# Reading a Binding Site: Mutations Against the FhaA N-terminal Domain

An arginine held between two prolines ends the target chain shown here, and it gives this site its most distinctive corner. The target is the FhaA N-terminal domain-containing protein from Streptomyces, and the binder is an 82-residue miniprotein. Every structure and outcome below is computed, not measured in a laboratory.

Target sequence: MSILRDVENRMERLSNTLWGLLRRGGEEQVEVVDMLRRECEANAVIVGRGRTVVPNSFVLELPRDSYDRLAQEAGAVGERLASEVRRHAAERHFSFAGPVAVRLHPPHDGQEPRRYRLHSSITPRP

Starting binder sequence: MKKKITLESGSSRVSGEQLDKNTFDVLIEYFDEDGKISSSHPMLFIFPESRKVSFKKFIKDLYENNGTFDFSKYDDEDDDDQ

The predicted pose of the binder on its target:
């Protein structure tokens, strides 16, 4: 059954590539998850009665070479990172104003960061 | 003296009150096709003193971006509170 085997092998390669980005440098994988957690803590907004809303939309800027190697898998990496954000919020009892999304993006404005940069926003559900 | 700004369209309303230099009490309301409020998001924004944020620009940007607030993109501008 080569078609099913090929799909399974493709999924494994995609998973390993995701791990490859987050494992390059080793400590950077831990830093990205910690950056997302710190971003939620730093930009928390109080909404009365002790409720706390945190950013639900994130853009992770990567160096251009890193982004180009991951372009086809950027959605899967982003979805895994969004799951980490949701898990952290559940642990801290944070709320979101809308759906959680993490997008990977090449550098803006031609500036080449040596490491990743994280941008965040609150995007309320209409 | 507290400043208040409300901006409204057929699909949303952004209203805010500047409680002090660094504290903006904001309400974002969205309307459905019948004109009823479909959702409402009260938020109290408190900015550090090292970050100067124009209240007028803040409310305008929030309204123009359909309630989205981008923590990484706002810049200090010329003072337009006067």
């Amino acid at each position: 059954m080569s078609i099913l085997r090929d799909v399974e092998n493709r999924m494994e390669r995609l998973s390993n590539t995701l791990w490859g980005l987050l494992r390059r440098g080793g400590e950077e994988q831990v830093e990205v998850v910690d950056m997302l957690r710190r971003e939620c803590e730093a930009n928390a907004v109080i909404v009365g009665r002790g409720r706390t809303v945190v950013p639900n939309s994130f853009v992770l800027e990567l160096p251009r070479d890193s982004y180009d190697r991951l372009a086809q898998e950027a959605g899967a990496v982003g979805e895994r990172l969004a799951s980490e954000v949701r898990r952290h919020a559940a642990e801290r009892h944070f709320s979101f104003a809308g759906p959680v999304a993490v997008r990977l993006h090449p550098p803006h404005d031609g500036q080449e960061p040596r490491r990743y940069r994280l941008h965040s926003s609150i995007t309320p559900r209409p | 003296m507290k400043k208040k700004i409300t901006l409204e369209s057929g699909s949303s309303r952004v209203s805010g009150e500047q409680l002090d230099k660094n504290t903006f009490d904001v309400l974002i309301e969205y309307f459905d096709e019948d004109g009823k409020i479909s959702s409402s998001h009260p938020m109290l924004f408190i900015f550090p003193e090292s970050r100067k944020v124009s209240f007028k620009k803040f409310i305008k940007d929030l309204y123009e971006n359909n309630g989205t607030f981008d923590f990484s993109k706002y810049d200090d501008e010329d003072d337009d509170d006067q």

That arginine is the target's Arg125, between Pro124 and Pro126. Beside it lie a greasy strand (Val45, Ile46, Val47), a polar strand (His119, Ser120, Ser121) and Asn43 on a helix. In the starting model, the binder's strands 3 and 4 cover the proline corner and the valines, while its loop around Phe71 meets Asn43 and the serines.

Each mutant is made from the best design so far. Try to answer each question before reading on.

## 1. Y30F/I46H

Binder Tyr30, on strand 3, lies against the target's Pro124, Arg125 and Pro126. Binder Ile46, on strand 4, has no steady target contact. Is Y30F/I46H predicted to strengthen the binding of the binder to the target?

Prediction: Yes, it strengthens binding. Phe30 keeps all three contacts, and His46 still makes none. Possibly the ring matters here more than the hydroxyl, but the pair is not separated. Both mutations are carried forward.

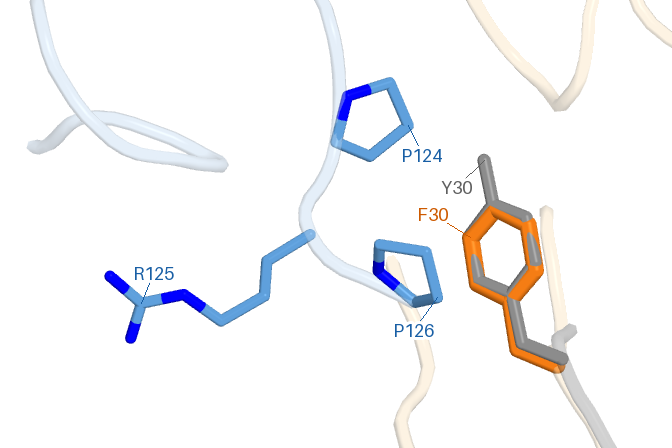
Close-up of Y30F, with the old side chain in gray, the new one in orange, and the target's Pro124, Arg125 and Pro126 in blue. Dashes in these pictures mark polar contacts in a single prediction; a bond that most other predictions lack is treated as absent in the text.

## 2. S38F/M43Y

On strand 4, binder Ser38 only grazes the target's Pro126, while Met43 sits against Val45, Val47 and Ile122. Hypothetically, would S38F/M43Y make this binder worse at binding the target, or better, by prediction?

Prediction: Much worse. Phe38 now rests on Pro126, and Tyr43 touches Val45, Val53 and Ile122. Elsewhere, binder Phe71 loses its contact with Ser120. Larger side chains may disturb the fit nearby, though either mutation could be responsible. The best design so far stays.

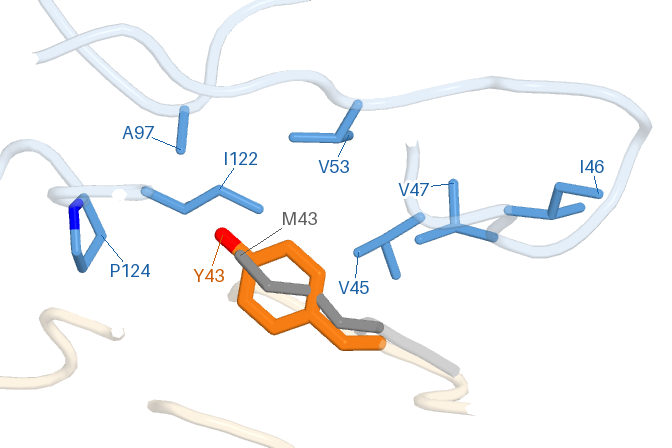
Close-up of M43Y, with the target's Val45, Ile46, Val47, Val53, Ala97, Ile122 and Pro124.

## 3. P42L/F71L

Binder Pro42, on strand 4, makes slight contact with Val47. Binder Phe71, in a loop, nestles among Asn43, Pro55, Ser120, Ser121 and Ile122, and its backbone hydrogen-bonds with that of Ser120. I'd be very thankful if you could tell me whether the P42L/F71L variant is predicted to lose or gain affinity relative to the best design so far.

Prediction: It loses affinity, by a large margin. The model no longer places the binder reliably, so new contacts cannot be read. Leucine lacks phenylalanine's aromatic ring, which may matter at 71, but Pro42 changes too. Neither mutation is kept.

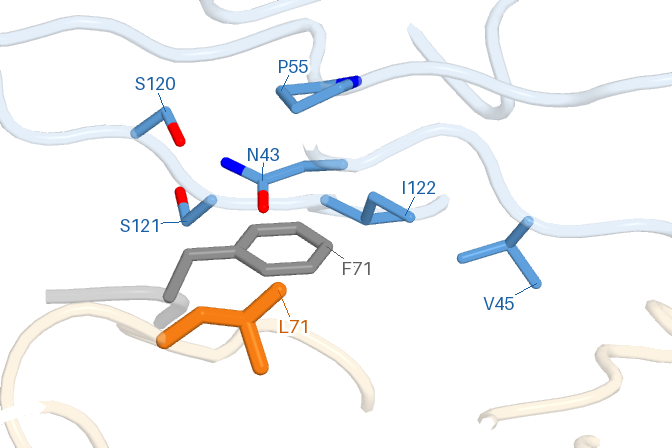
Close-up of F71L, the variant laid onto the earlier design's pose, with the target's Asn43, Val45, Pro55, Ser120, Ser121 and Ile122.

## 4. P42Y/F71L

The same two binder positions change, this time with tyrosine at 42. The old residues are as before: Pro42 grazes Val47, and Phe71 fills its pocket of five target residues. Is P42Y/F71L expected to strengthen the binding of the binder to the target?

Prediction: No, binding gets much weaker. Again there is no trustworthy placement. Losing the aromatic ring at 71 remains a plausible cause, since F71L is common to both mutants, but position 42 is altered in both as well. The best design so far is unchanged.

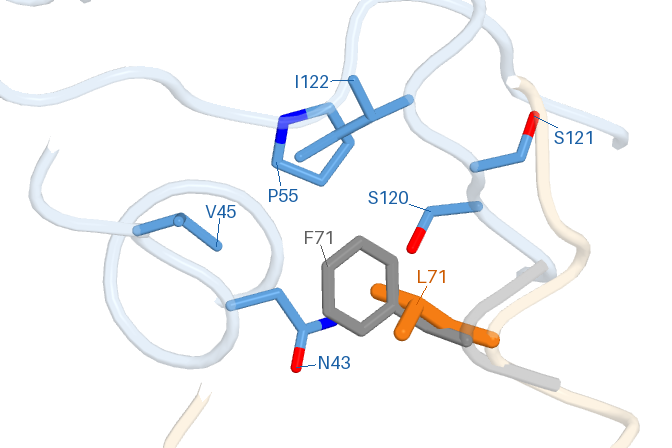
Close-up of F71L, the variant laid onto the earlier design's pose, with the target's Asn43, Val45, Pro55, Ser120, Ser121 and Ile122.

## 5. S39A/P42L

Binder Ser39, on strand 4, uses its side chain to hydrogen-bond to the backbone of Arg125. Pro42 again has only its light touch on Val47. Hypothetically, would S39A/P42L be predicted to make this binder worse at binding the target, or better?

Prediction: Much worse. The placement becomes unreliable. Alanine has no hydroxyl to replace serine's hydrogen bond, which may contribute, but P42L could equally be to blame. Both mutations are dropped.

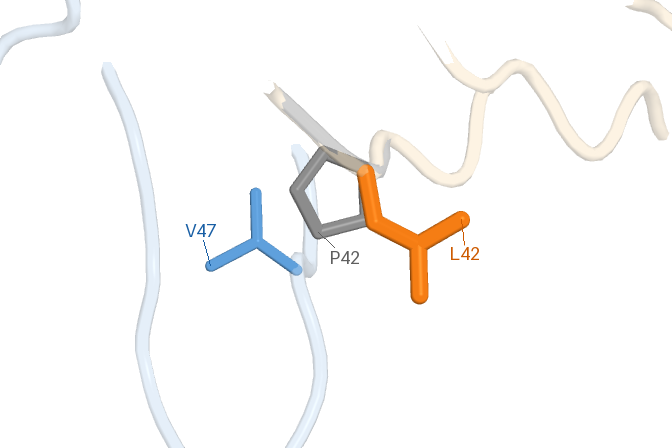
Close-up of P42L, the variant laid onto the earlier design's pose, with the target's Val47.

## 6. S12L/S38N

Binder Ser12, on strand 2, has no steady contact with the target. Ser38 brushes Pro126. I'd be very thankful if you could tell me whether the S12L/S38N variant loses or gains predicted affinity relative to the best design so far.

Prediction: It gains affinity. Asn38's side chain hydrogen-bonds to the backbone of Pro126, while Leu12 still touches nothing steadily. The longer polar side chain may help, but the pair alone cannot prove it. Both mutations are carried forward.

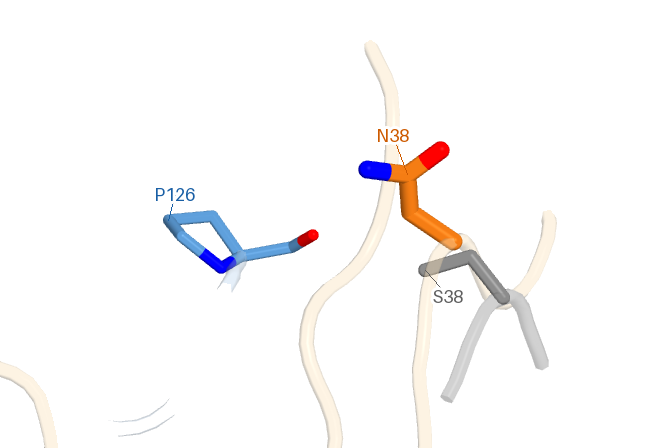
Close-up of S38N, with the target's Pro126.

## 7. M43L/F58M

Binder Met43 now lies against Val45 and Ile122. Binder Phe58, on helix 1, has no steady target contact. Does M43L/F58M strengthen the predicted binding of the binder to the target?

Prediction: Yes, it strengthens binding. Leu43 packs against Val45 and Val53, and Met58 remains away from the target. Leucine keeps position 43 greasy, which suits valines, though F58M may also contribute. Both mutations are carried forward.

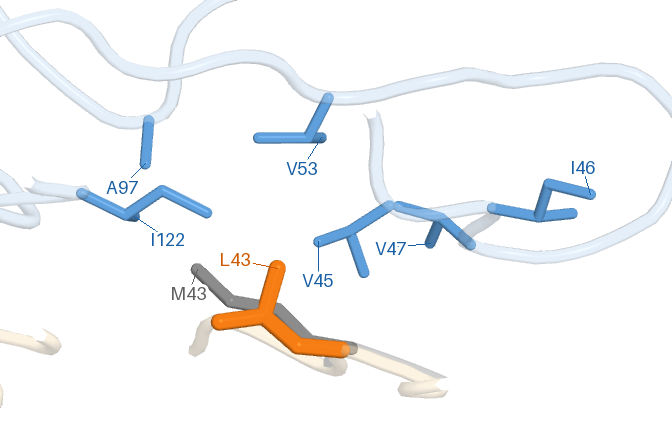
Close-up of M43L, with the target's Val45, Ile46, Val47, Val53, Ala97 and Ile122.

## 8. P42F/R51Y

Binder Pro42 grazes Val47. Binder Arg51, in a loop, hydrogen-bonds to the target's Asn43. Hypothetically, would P42F/R51Y make this binder worse at binding the target, or better, in the model?

Prediction: Worse. The binder settles in a different pose. Phe42 meets His119 and gains a backbone hydrogen bond with Ser120, while Tyr51 lies on the target's Val47, Arg51 and Val53. These new contacts evidently do not compensate in the prediction, but the shift hides which mutation matters more. The best design so far stays.

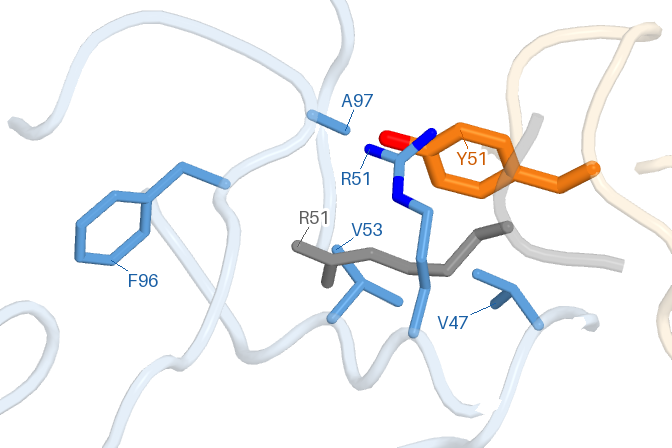
Close-up of R51Y, the old binder laid onto the new pose, with the target's Val47, Arg51, Val53, Phe96 and Ala97.

## 9. N38S/D78E

Binder Asn38 hydrogen-bonds to the backbone of Pro126. Binder Asp78, in a loop, makes no steady contact. I'd be very thankful if you could tell me whether the N38S/D78E variant is expected to lose or gain affinity relative to the best design so far.

Prediction: Neither gain nor loss. Ser38 returns to a light touch on Pro126, and Glu78 keeps both the negative charge and the lack of contact. The hydrogen bond from Asn38 may therefore be worth little. Neither mutation is adopted.

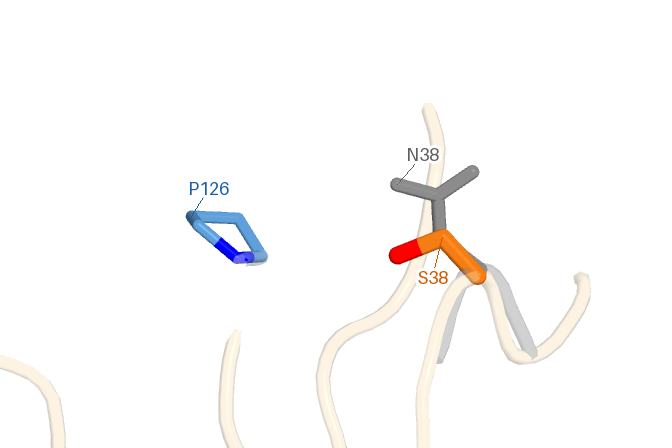
Close-up of N38S, with the target's Pro126.

## 10. R51Y/G67Y

Binder Arg51 hydrogen-bonds to Asn43. Binder Gly67, in a loop, just reaches Ile122 and Pro124. Is R51Y/G67Y predicted to strengthen the binding of the binder to the target?

Prediction: No, binding gets much weaker. The model finds no dependable placement. Replacing glycine, which has no side chain, with bulky tyrosine may cause crowding, but the loss of Arg51 is tangled up with it. The best design so far is unchanged.

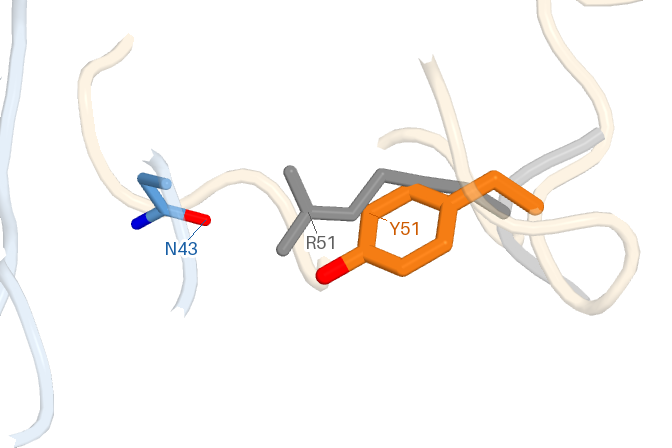
Close-up of R51Y, the variant laid onto the earlier design's pose, with the target's Asn43.

## 11. N38S/D70P

Asn38 has its hydrogen bond to the backbone of Pro126. Binder Asp70, in the loop beside Phe71, lightly touches Ser120 and Ser121. Hypothetically, would N38S/D70P make this binder worse at binding the target, or better, by prediction?

Prediction: Worse. Ser38 only grazes Pro126, and Pro70 keeps the same light touches as Asp70. N38S made no clear difference alongside D78E, so suspicion falls on D70P, perhaps because proline stiffens the loop. The contacts themselves do not explain the drop. Both mutations are dropped.

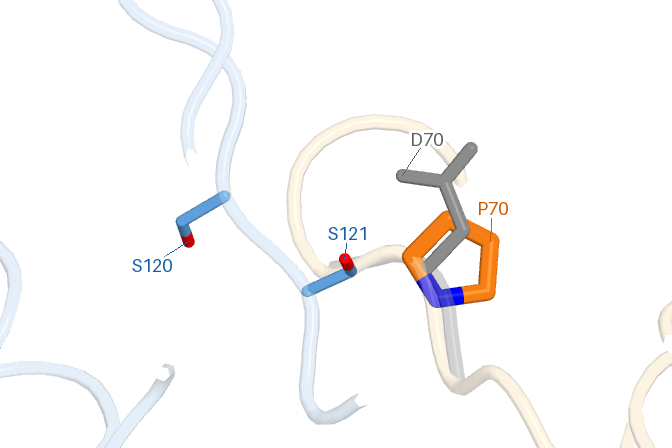
Close-up of D70P, with the target's Ser120 and Ser121.

## 12. G67L/D78G

Gly67 sits lightly by Ile122 and Pro124, and Asp78 stands clear of the target. I'd be very thankful if you could tell me whether the G67L/D78G variant loses or gains predicted affinity relative to the best design so far.

Prediction: It loses affinity, and heavily. No placement can be trusted. Added bulk at 67 is a reasonable suspect, as Asp78 had no contact to lose, but the two are not tested apart. The best design so far stays.

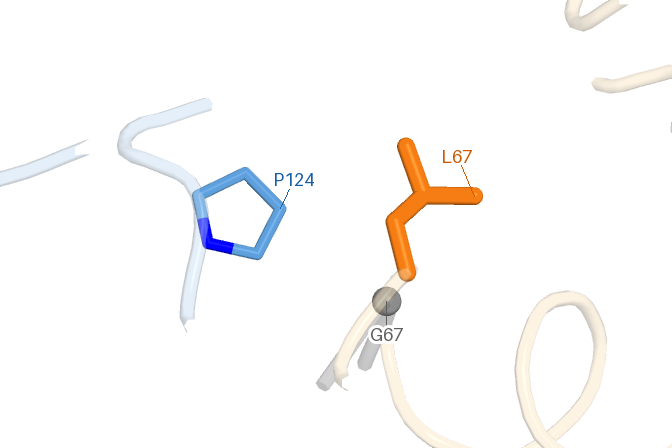
Close-up of G67L, with the target's Pro124.

## 13. F30H/N38S

Binder Phe30 now packs against Pro124 and Pro126, and Asn38 hydrogen-bonds to the backbone of Pro126. Does F30H/N38S strengthen the modelled binding of the binder to the target?

Prediction: No, binding gets much weaker. His30 keeps Pro126 but loses Pro124, and Ser38 barely reaches Pro126. Since N38S was tolerated alongside D78E, F30H is the likelier culprit: histidine is more polar than phenylalanine and suits prolines less well. Neither mutation is kept.

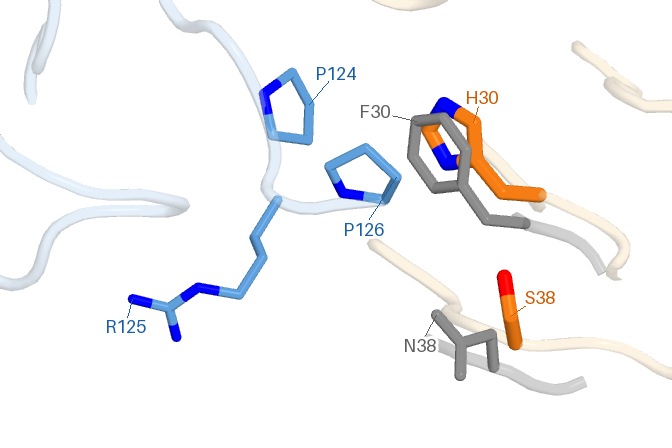
Close-up of F30H and N38S, with the target's Pro124, Arg125 and Pro126.

## 14. H41W/G67W

Binder His41, on strand 4, rests on Pro124, and its side chain hydrogen-bonds to the backbone of Arg125. Gly67 has its slight contacts with Ile122 and Pro124. Hypothetically, would H41W/G67W be predicted to make this binder worse at binding the target, or better?

Prediction: Much worse. The complex has no reliable pose. Two much larger side chains near Pro124 may crowd the corner, though their effects cannot be separated. The best design so far is unchanged.

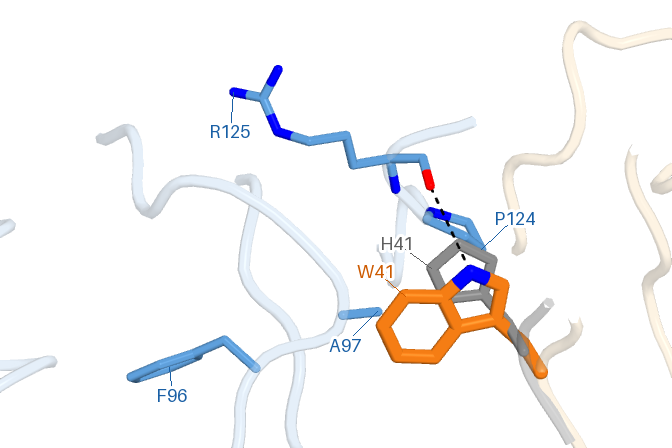
Close-up of H41W, with the target's Phe96, Ala97, Pro124 and Arg125.

## 15. L44A/F71Y

Binder Leu44, on strand 4, pairs with Ile46 through a backbone hydrogen bond. Phe71 fills its pocket by Asn43, Pro55 and the serines. I'd be very thankful if you could tell me whether the L44A/F71Y variant is predicted to lose or gain affinity relative to the best design so far.

Prediction: Neither gain nor loss. Ala44 keeps the backbone bond. Tyr71 adds a side-chain hydrogen bond to the backbone of Asn43 but gives up packing on Ser121. Keeping an aromatic ring at 71 may be what preserves the fit. Neither mutation is adopted.

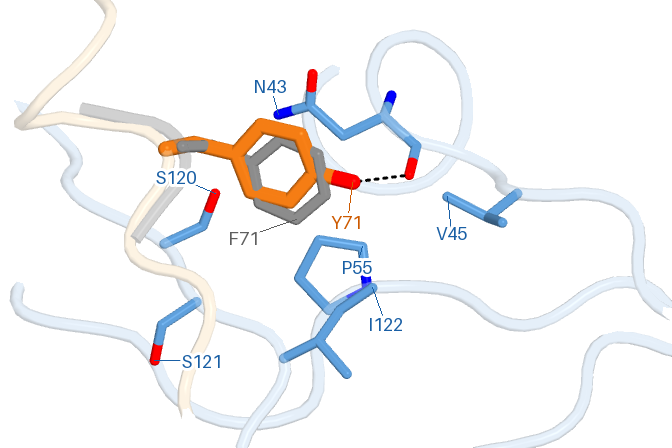
Close-up of F71Y, with the target's Asn43, Val45, Pro55, Ser120, Ser121 and Ile122.

## 16. I28V/F71L

Binder Ile28, on strand 3, packs against Pro124. Phe71 holds its usual pocket and its backbone bond with Ser120. Is I28V/F71L expected to strengthen the binding of the binder to the target?

Prediction: No, binding gets much weaker. The placement is again unreliable. I28V is a small trim of one greasy side chain, so the missing ring at 71 looks the more likely cause, without being proven. The best design so far stays.

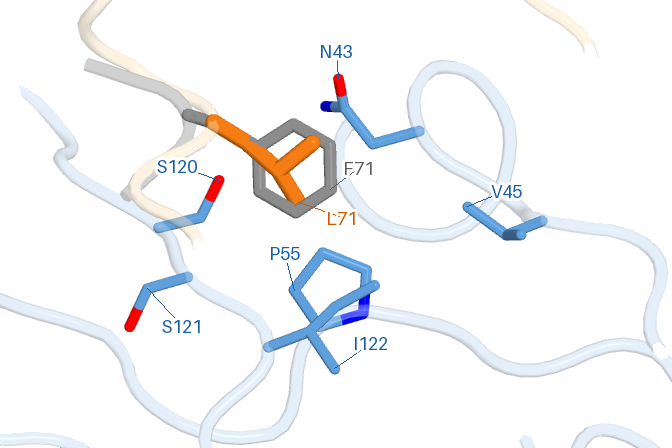
Close-up of F71L, with the target's Asn43, Val45, Pro55, Ser120, Ser121 and Ile122.

## 17. F45E/S72T

Binder Phe45, on strand 4, packs against Val45. Binder Ser72, in a loop, both touches His119 and hydrogen-bonds to it. Hypothetically, would F45E/S72T make this binder worse at binding the target, or better, in the model?

Prediction: Much worse. No dependable pose remains. Glutamate puts a negative charge where a greasy ring met a valine, a likely problem, but S72T may also contribute. Both mutations are dropped.

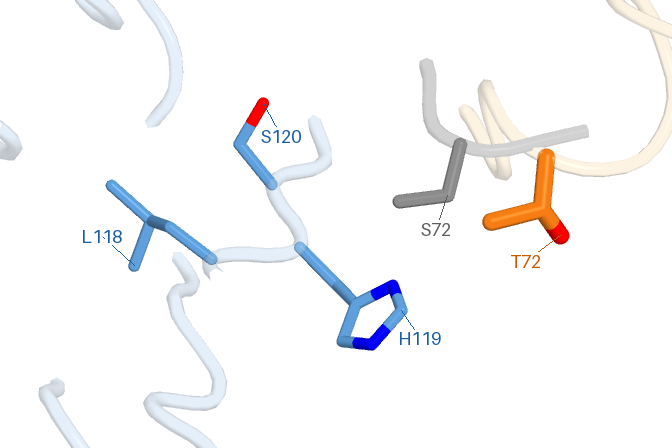
Close-up of S72T, the variant laid onto the earlier design's pose, with the target's Leu118, His119 and Ser120.

## The Overall Best Design

The overall best is the M43L/F58M mutant, which also carries Y30F/I46H and S12L/S38N. It is predicted to be far better than the starting design, with a confidently modelled interface. Whether it truly binds is unknown.

Final binder sequence: MKKKITLESGSLRVSGEQLDKNTFDVLIEFFDEDGKINSSHPLLFHFPESRKVSFKKMIKDLYENNGTFDFSKYDDEDDDDQ

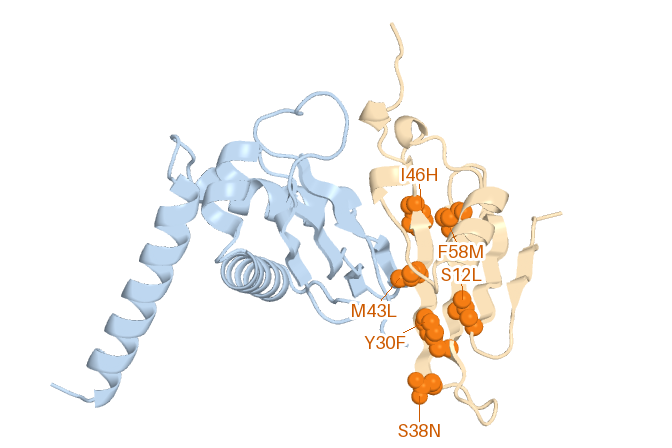
The whole final complex, with the target in pale blue, the binder in pale orange, and the side chains that differ from the start as orange spheres.

## What This Target Wants From a Binder

At the proline corner, the predictions favor an aromatic, greasy residue at binder position 30; histidine there looks poor. Ser39 and His41 reach the backbone of Arg125, and the mutants that replace them fare badly, always with a second mutation present. Position 38 accepts serine or asparagine about equally.

Against the valines, favor a greasy side chain at 43, with leucine in the best design, and keep Phe45 rather than a charge. Leu44 works through its backbone, and alanine seems tolerated.

At the polar strand and Asn43, favor an aromatic ring at 71: phenylalanine and tyrosine both serve, while every mutant with leucine falls far behind. Keeping Arg51 and Ser72 preserves their hydrogen bonds to Asn43 and His119.

Finally, be wary of bulk at Gly67, of replacing Pro42, and of proline at 70. Every mutant with one of these changes is predicted to be worse, though each was tested only in company.